The target is the ferredoxin subunit of a bifunctional 3-phenylpropionate/cinnamic acid dioxygenase from a Gammaproteobacteria bacterium.

Target sequence: MNLKFHPVADKSELSNNDQLHVSLDEEEILICRENEDYYAISYYCSHATLALEGGYIYNSKIICPYHGAEFCLKTGQALTAPANEEIKKYPLSIEGTTISIGVEQV

Starting nanobody, numbered sequentially along the chain: EVQLVESGGGLVQPGGSLRLSCAASGRTDDVPNMGWYRQAPGKGRELVAGINVRGGGTGYADSVKGRFTISRDNAKNTLYLQMNSLRPEDTAVYYCAFSGLVRRPGYSRSERYWGQGTLVTVSS

Folding the sequences together gives this model.
């Protein structure tokens, strides 16, 4: 696996439970904050082509705002119907206040 | 840069209707998602309804399904929220939001634009 990290945001751009859409190397990525934890996941729900952006974040889960499907922010695992496929996670690192996303080189 | 101007809020009786408008100016051709959010006193801001740029997909929070309709007039760059069968729990400041993609070296990222908010009060 050959990852390249890209600086894409500053921590100050995300309030608690905020989300940020990043388009990088044909990957559509959603950065999510829960308290002091930051996650990078697929922008799209695995069940449909609708965005996960705006979904409720609770107990390290994101809930699809349109279908109610739940996904674990830590693992990407689909937790409830109608979702039955995990969502892609992206490596995320923070240096100082800079958020960087790892994307696999192809 | 996108500028958003909201209108249509006000006081309405339970069961009544309101139509919110959000006029957008500036660059709107790279805005993949648009939406209406609301914030009631003492609560966080929550998504109410969303629509994609192409006018294809729409989605609604469960609390408003069947009562609210989001739509967009592409010619006017205006986002609408038709609110029917209003209830006291719909009382909130309503915000429109546009997430526009902005190019950076090697990637694009959204910049979120918010309107100033329009108050909706549902009360007898």
């Amino acid at each position: 696996m050959n990852l390249k990290f890209h600086p894409v945001a500053d921590k100050s751009e995300l309030s608690n439970n905020d989300q940020l859409h990043v388009s990088l190397d044909e990957e559509e990525i959603l950065i999510c904050r829960e308290n002091e934890d930051y996650y990078a996941i697929s922008y799209y729900c695995s069940h449909a082509t609708l965005a996960l952006e705006g979904g409720y974040i609770y107990n390290s889960k994101i809930i699809c705002p349109y279908h109610g499907a739940e996904f674990c922010l830590k693992t990407g695992q689909a937790l409830t119907a109608p979702a039955n496929e995990e969502i892609k996670k992206y490596p995320l690192s923070i240096e100082g206040t800079t958020i960087s996303i790892g994307v696999e080189q192809v | 840069e996108v500028q958003l101007v909201e209108s249509g809020g006000g006081l309405v009786q339970p069961g009544g209707s309101l139509r919110l408008s959000c006029a957008a100016s500036g660059r709107t051709d790279d805005v993949p998602n648009m939406g209406w959010y609301r914030q009631a006193p003492g609560k966080g801001r929550e998504l109410v309804a969303g629509i994609n740029v192409r006018g294809g997909g729409t989605g609604y929070a469960d609390s408003v399904k069947g009562r609210f309709t989001i739509s967009r007039d592409n010619a006017k760059n205006t986002l609408y929220l038709q609110m029917n069968s209003l209830r006291p729990e719909d009382t909130a400041v309503y915000y429109c939001a546009f997430s526009g993609l902005v190019r950076r070296p090697g990637y694009s990222r959204s910049e979120r634009y918010w309107g100033q908010g329009t108050l909706v009060t549902v009360s007898s």

All structures and effects on binding are computed rather than measured, and may be mistaken.

The first variant changes serine 110 to aspartate in the binder's CDR3. The serine lies against the target's His21 and hydrogen bonds with its backbone. Seemingly, the variant's predicted affinity is lower than that of the starting design. It has no reliable modelled position on the target, and Ser110 is kept. A charged carboxylate may be a poor replacement for a small, neutral hydroxyl so close to the target's main chain.

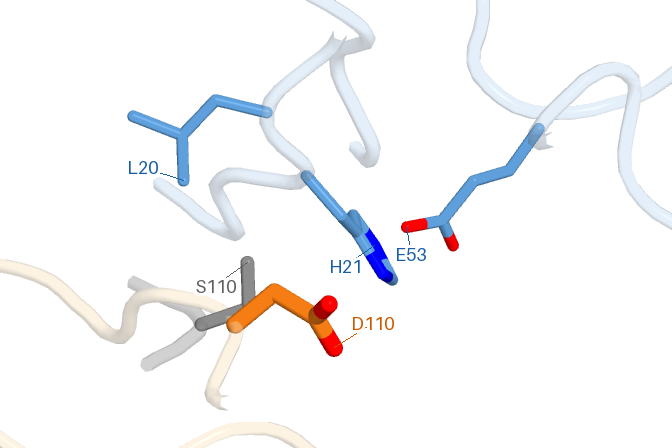
Serine 110 to aspartate near the target's Leu20, His21 and Glu53, with the old side chain gray, the new one orange and target residues blue. Each close-up shows one of several predicted models, with close polar atoms joined by dashes; the text follows the consensus of the predictions, so the two can differ.

In CDR1, the binder's proline 32, which only grazes the target's His21, goes to histidine. Predicted affinity increases, making this the best design so far. His32 rests against the target's Tyr43, and the pairing of rings may account for the gain. CDR3 adjusts too: Leu101 moves from the target's His21 to Ser23, Ser110 trades a hydrogen bond to the His21 backbone for one to its side chain, and Ser99 loses its bond to the target's Glu53.

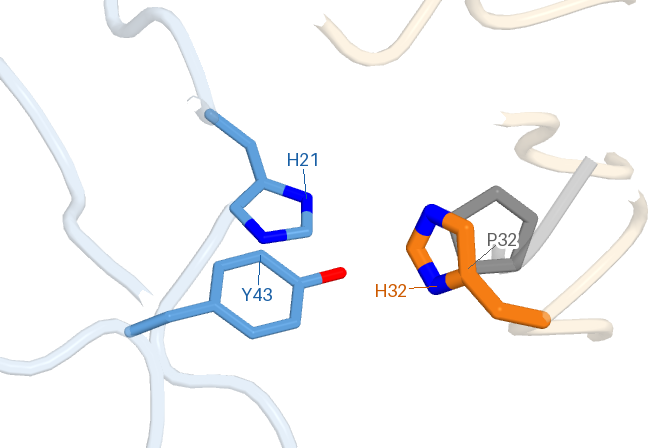
Proline 32 to histidine, with the target's His21 and Tyr43.

The next substitution is serine 99 to leucine in CDR3, where the serine now just brushes the target's Glu53. With this change, predicted affinity falls steeply, and no dependable binding arrangement emerges. A bulky hydrocarbon beside a carboxylate probably crowds it and shields it from water while offering no hydrogen bond. Ser99 stays.

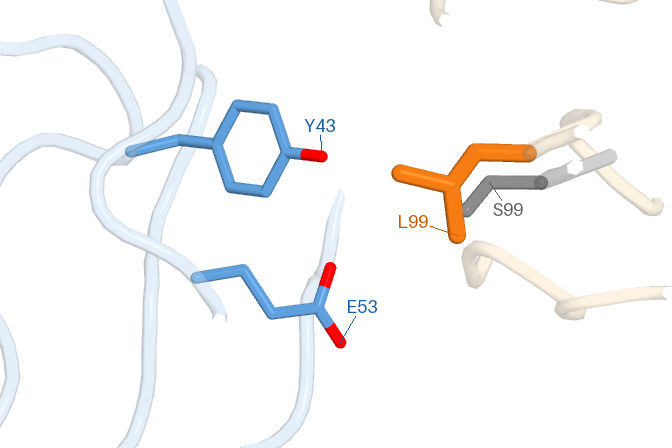
Serine 99 to leucine, with the target's Tyr43 and Glu53.

Glycine 106 of CDR3, in faint contact with the target's His6 and Leu24, is changed to leucine. The variant's computed affinity appears lower than that of the best design so far, and its placement is uncertain. Such slight contacts explain little. The loop may need the backbone freedom of glycine, which is retained.

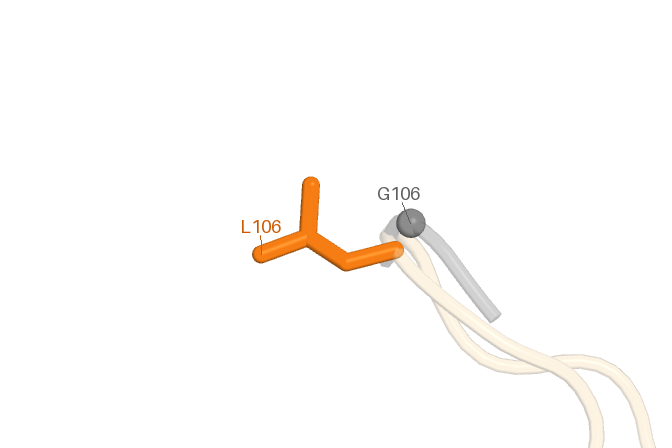
Glycine 106 to leucine, with no target residue near enough to be drawn.

Another CDR3 variant takes arginine 112, which forms a salt bridge with the target's Glu53, to leucine. Predicted affinity decreases relative to the best design so far, and the complex cannot be modelled with confidence. Leucine can neither balance the glutamate's charge nor donate hydrogen bonds to it, which is the likely cost. The arginine remains.

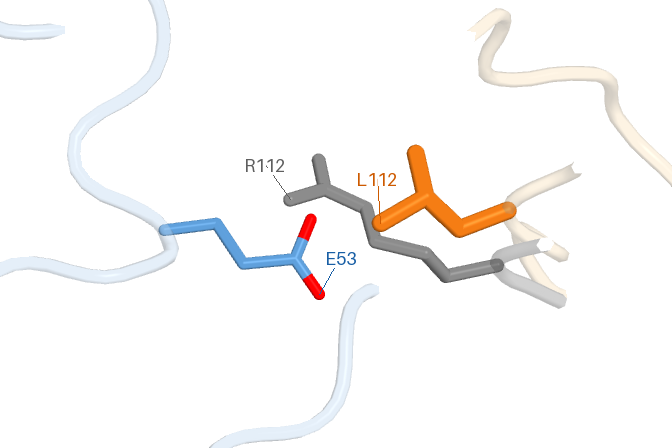
Arginine 112 to leucine, with the target's Glu53.

In CDR2, arginine 54 to glutamate reverses the charge of a residue paired with the target's Glu28. Where this substitution is made, the binder's predicted affinity drops. Glu54 keeps no consistent contact with the target, as might be expected when a salt bridge gives way to like charges. Arg54 is kept.

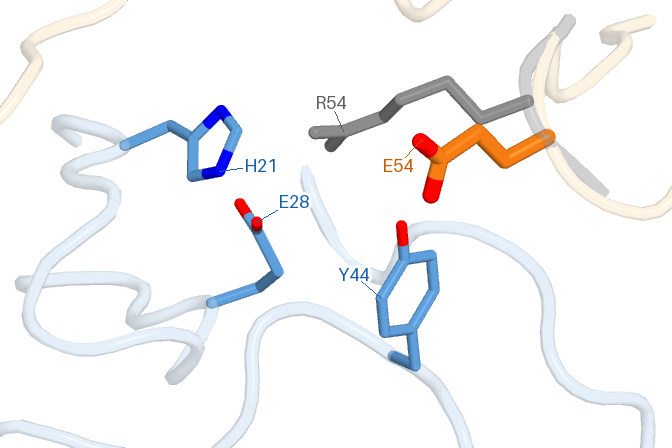
Arginine 54 to glutamate, with the target's His21, Glu28 and Tyr44.

One variant combines arginine 54 to lysine, tyrosine 107 to phenylalanine, serine 110 to tyrosine and arginine 112 to lysine. The arginines pair with the target's Glu28 and Glu53, and Ser110 bonds to its His21. Tyr107, in CDR3, lies across the target's Val8, Val22 and Leu24 and hydrogen bonds to the Val8 backbone. Predicted affinity seems lower than that of the best design so far, with no convincing fit, and the set is dropped. The lysines preserve charge but shorten the reach, phenylalanine lacks a hydroxyl, and tyrosine is far larger than serine. Any of these could be responsible.

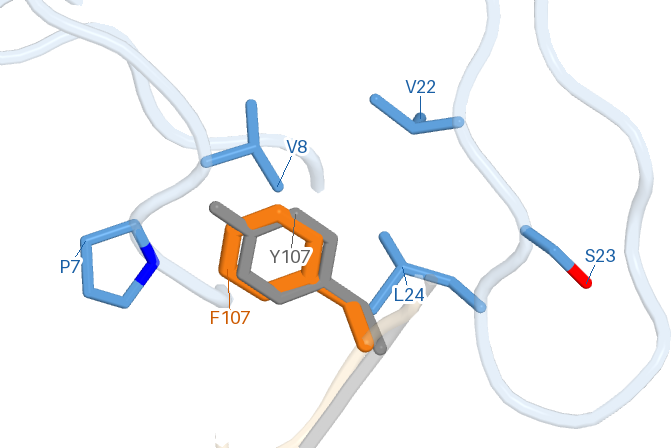
Tyrosine 107 to phenylalanine, with the target's Pro7, Val8, Val22, Ser23 and Leu24.

The binder's glycine 106, at the edge of the target's His6 and Leu24, is next changed to glutamate. Modelled affinity decreases against the best design so far, and Glu106 finds no lasting partner. Since a charged and a hydrophobic side chain both fare worse, the position probably serves the shape of the loop, and glycine stays.

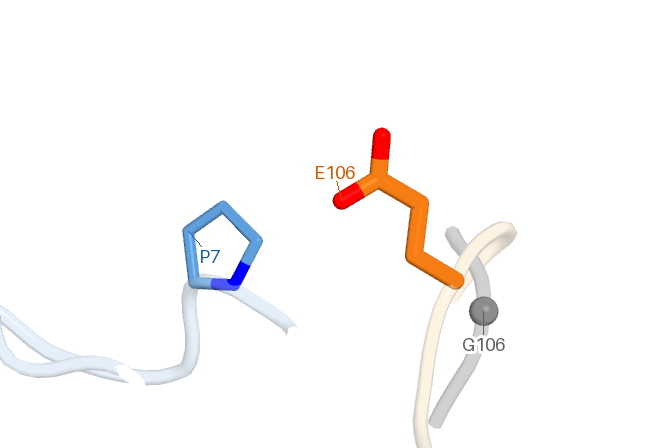
Glycine 106 to glutamate, with the target's Pro7.

The following variant has asparagine 52 to tyrosine and glycine 59 to leucine in CDR2, with arginine 109 to histidine and arginine 112 to aspartate in CDR3. Asn52 sits against the target's Tyr44, and Gly59 skims its Leu50 and Tyr66. Arg109 pairs with the target's Glu13, bonds to the Val8 backbone and leans on Leu20, while Arg112 pairs with its Glu53. With these substitutions, predicted affinity falls sharply and the binder cannot be placed reliably. None is kept. Removing positive partners from the target's glutamates is a plausible cause, but the added bulk in CDR2 may also contribute.

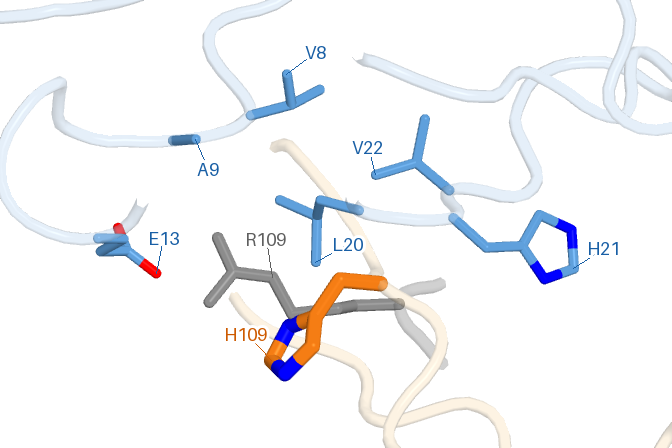
Arginine 109 to histidine, laid onto the earlier design's pose, with the target's Val8, Ala9, Glu13, Leu20, His21 and Val22.

Tyrosine 107 to methionine alters the binder residue that covers the target's Val8, Val22 and Leu24 and bonds to the Val8 backbone. The variant's predicted affinity is apparently far below that of the best design so far, and no trustworthy complex results. Methionine is hydrophobic, but has neither a rigid, flat face nor a hydroxyl. This patch seems to favor a side chain with both, and the tyrosine is retained.

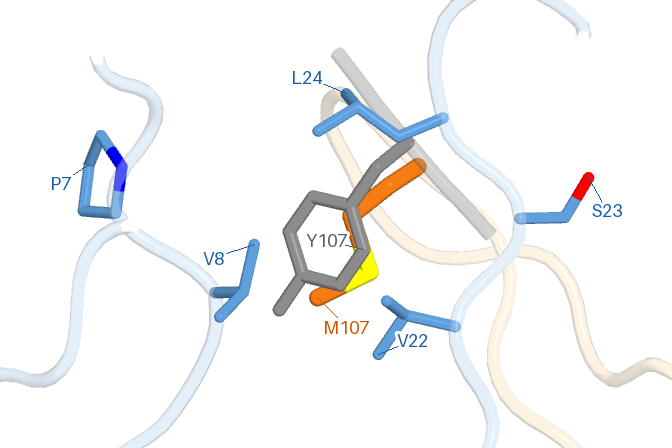
Tyrosine 107 to methionine, with the target's Pro7, Val8, Val22, Ser23 and Leu24.

In CDR2, glycine 57, which lightly touches the target's Leu50, goes to serine. Predicted affinity increases, and the variant becomes the best design so far. Ser57 makes only glancing contact with the target's Thr49 and Leu50, too little to explain the gain clearly. A small side chain may steady the loop while still fitting beside these residues.

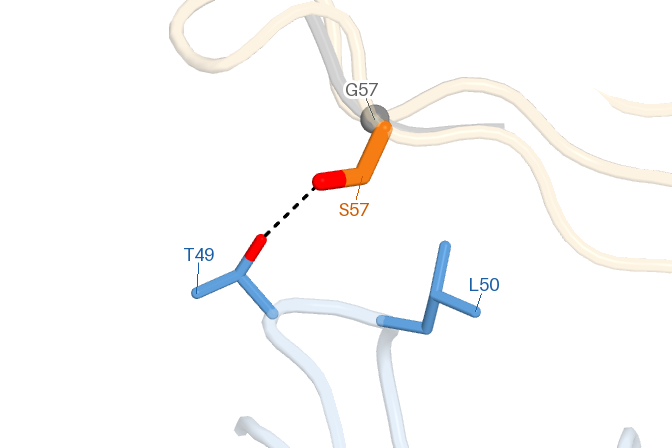
Glycine 57 to serine, with the target's Thr49 and Leu50.

Asparagine 33 of CDR1, now in marginal contact with the target's Tyr43 and Ala51, is changed to histidine. Here the binder's predicted affinity slips, and the substitution is not taken up. His33 does form a hydrogen bond to the target's Tyr66, so the contacts do not account for the loss. In these surroundings, accommodating the ring may cost more than the bond returns.

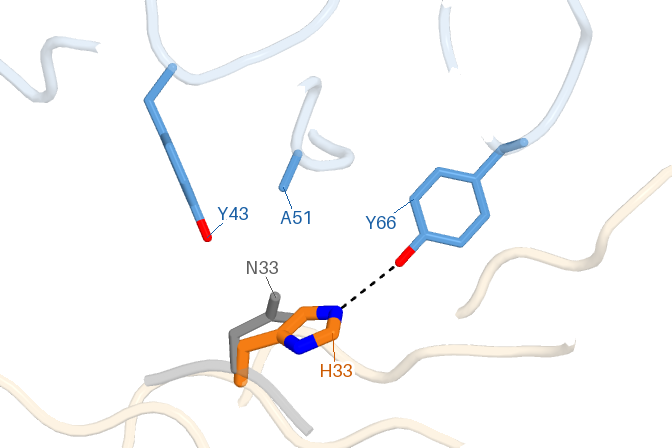
Asparagine 33 to histidine, with the target's Tyr43, Ala51 and Tyr66.

Serine 57 to histidine enlarges the CDR2 residue that brushes the target's Thr49 and Leu50. The variant's computed affinity seems lower than that of the best design so far. His57 presses against Thr49, but more contact need not mean a better fit. The space may suit a small hydroxyl better than a ring, and Ser57 stays.

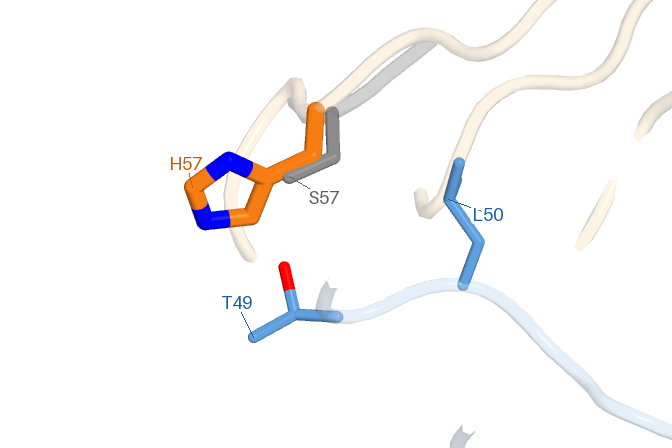
Serine 57 to histidine, with the target's Thr49 and Leu50.

Nearby in CDR2, glycine 55, which has no regular contact with the target, goes to leucine. Predicted affinity roughly matches that of the best design so far, which stands unchanged. Leu55 settles against the target's Thr49. There appears to be room for it, although this contact alone brings no clear benefit.

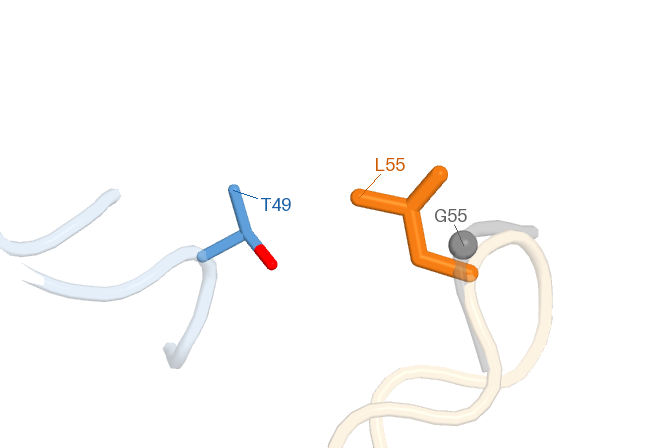
Glycine 55 to leucine, with the target's Thr49.

Asparagine 52 to aspartate changes a CDR2 residue that at this stage hydrogen bonds to the backbone of the target's Thr49. With this substitution, predicted affinity climbs, giving a new best design so far. Asp52 lies against the target's Tyr44 and hydrogen bonds to it. A carboxylate is a good acceptor for a tyrosine hydroxyl, which may outweigh losses elsewhere: the binder's His32 leaves the target's His21 and Tyr43, and Leu101 leaves its Ser23.

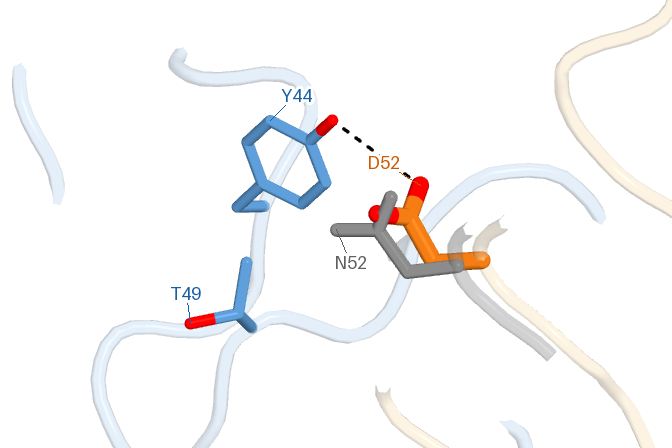
Asparagine 52 to aspartate, with the target's Tyr44 and Thr49.

Asparagine 33 to histidine is then made with Asp52 in place, the asparagine still only skirting the target's Tyr43 and Ala51. Predicted affinity seems about the same as that of the best design so far, so Asn33 is kept. His33 again bonds to the target's Tyr66, and the binder's Arg112 regains its salt bridge with Glu53, which had lapsed. The earlier penalty is gone, suggesting that the effect of this histidine depends on its neighbors.

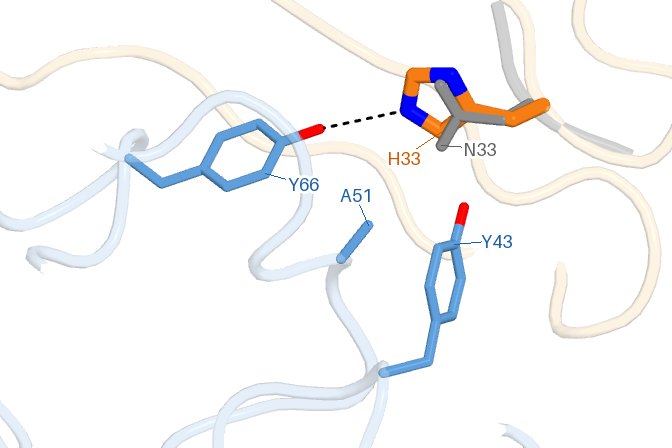
Asparagine 33 to histidine in the Asp52 design, with the target's Tyr43, Ala51 and Tyr66.

A further variant joins valine 31 to isoleucine and asparagine 33 to histidine in CDR1, glycine 55 to leucine in CDR2, and arginine 104 to tyrosine in CDR3. Of the old residues, only Asn33 has even slight regular contact, with the target's Tyr43 and Ala51. Predicted affinity increases relative to the best design so far, and all four substitutions are carried forward. His33 bonds to the target's Tyr66 and Leu55 spans its Tyr44 and Thr49, while Ile31 and Tyr104 make no persistent contact. Elsewhere, the binder's Ser57 closes on Thr49, Arg109 bonds to the target's Val8 backbone, and Arg112 pairs with Glu53. Neither His33 nor Leu55 helps when tried alone, so the gain may be cooperative or arise indirectly from the other two.

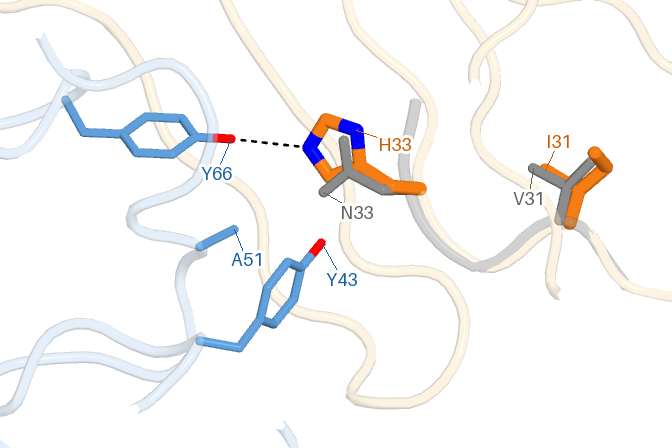
Asparagine 33 to histidine and valine 31 to isoleucine, with the target's Tyr43, Ala51 and Tyr66.

This last variant is the best overall, predicted to bind far better than the starting design, although its modelled interface carries only moderate confidence. It differs from the start in having Ile31, His32, His33, Asp52, Leu55, Ser57 and Tyr104.

Final sequence: EVQLVESGGGLVQPGGSLRLSCAASGRTDDIHHMGWYRQAPGKGRELVAGIDVRLGSTGYADSVKGRFTISRDNAKNTLYLQMNSLRPEDTAVYYCAFSGLVRYPGYSRSERYWGQGTLVTVSS

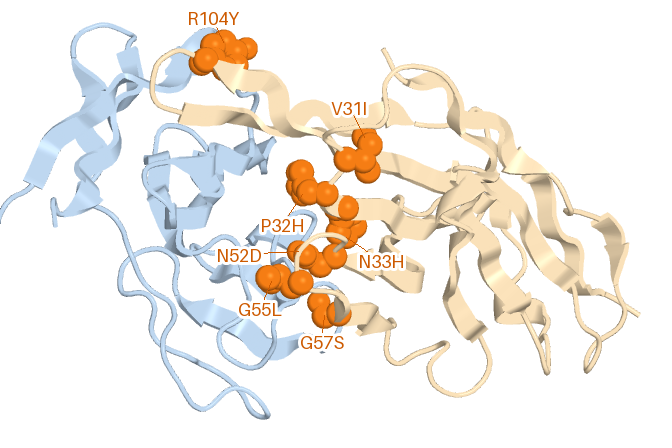
The final complex, with the target pale blue, the binder pale orange and the side chains that differ from the start as orange spheres.

For this target, the predictions favor a CDR3 that pairs backbone to backbone with the target's strand, through the binder's Ser108 opposite Ser23 and a small, neutral Ser110 opposite His21. Tyr107 supplies a ring for the target's Val8, Val22 and Leu24 and a hydrogen bond to the Val8 backbone. Arginines at binder positions 54, 109 and 112 meet the target's Glu28, Glu13 and Glu53, though the value of Arg109 is never tested alone.

Along the target's loops, the models favor an acceptor at binder position 52 for Tyr44 and a small hydroxyl at 57, which ends up hydrogen bonded to Thr49. Leu55 against the target's Tyr44 and Thr49 and His33 bonded to its Tyr66 are favored only as part of a combination, while framework Leu47 covers the target's Pro65 and Tyr66. Histidine is preferred to proline at binder position 32, although its contact with the target's Tyr43 does not persist.

The predictions argue against removing or reversing the binder's positive charges opposite the glutamates, giving up the tyrosine at 107, or adding a side chain at 106. They also disfavor a negative charge at 110 and bulk at 57 or 99, positions where a light contact does not imply room to grow.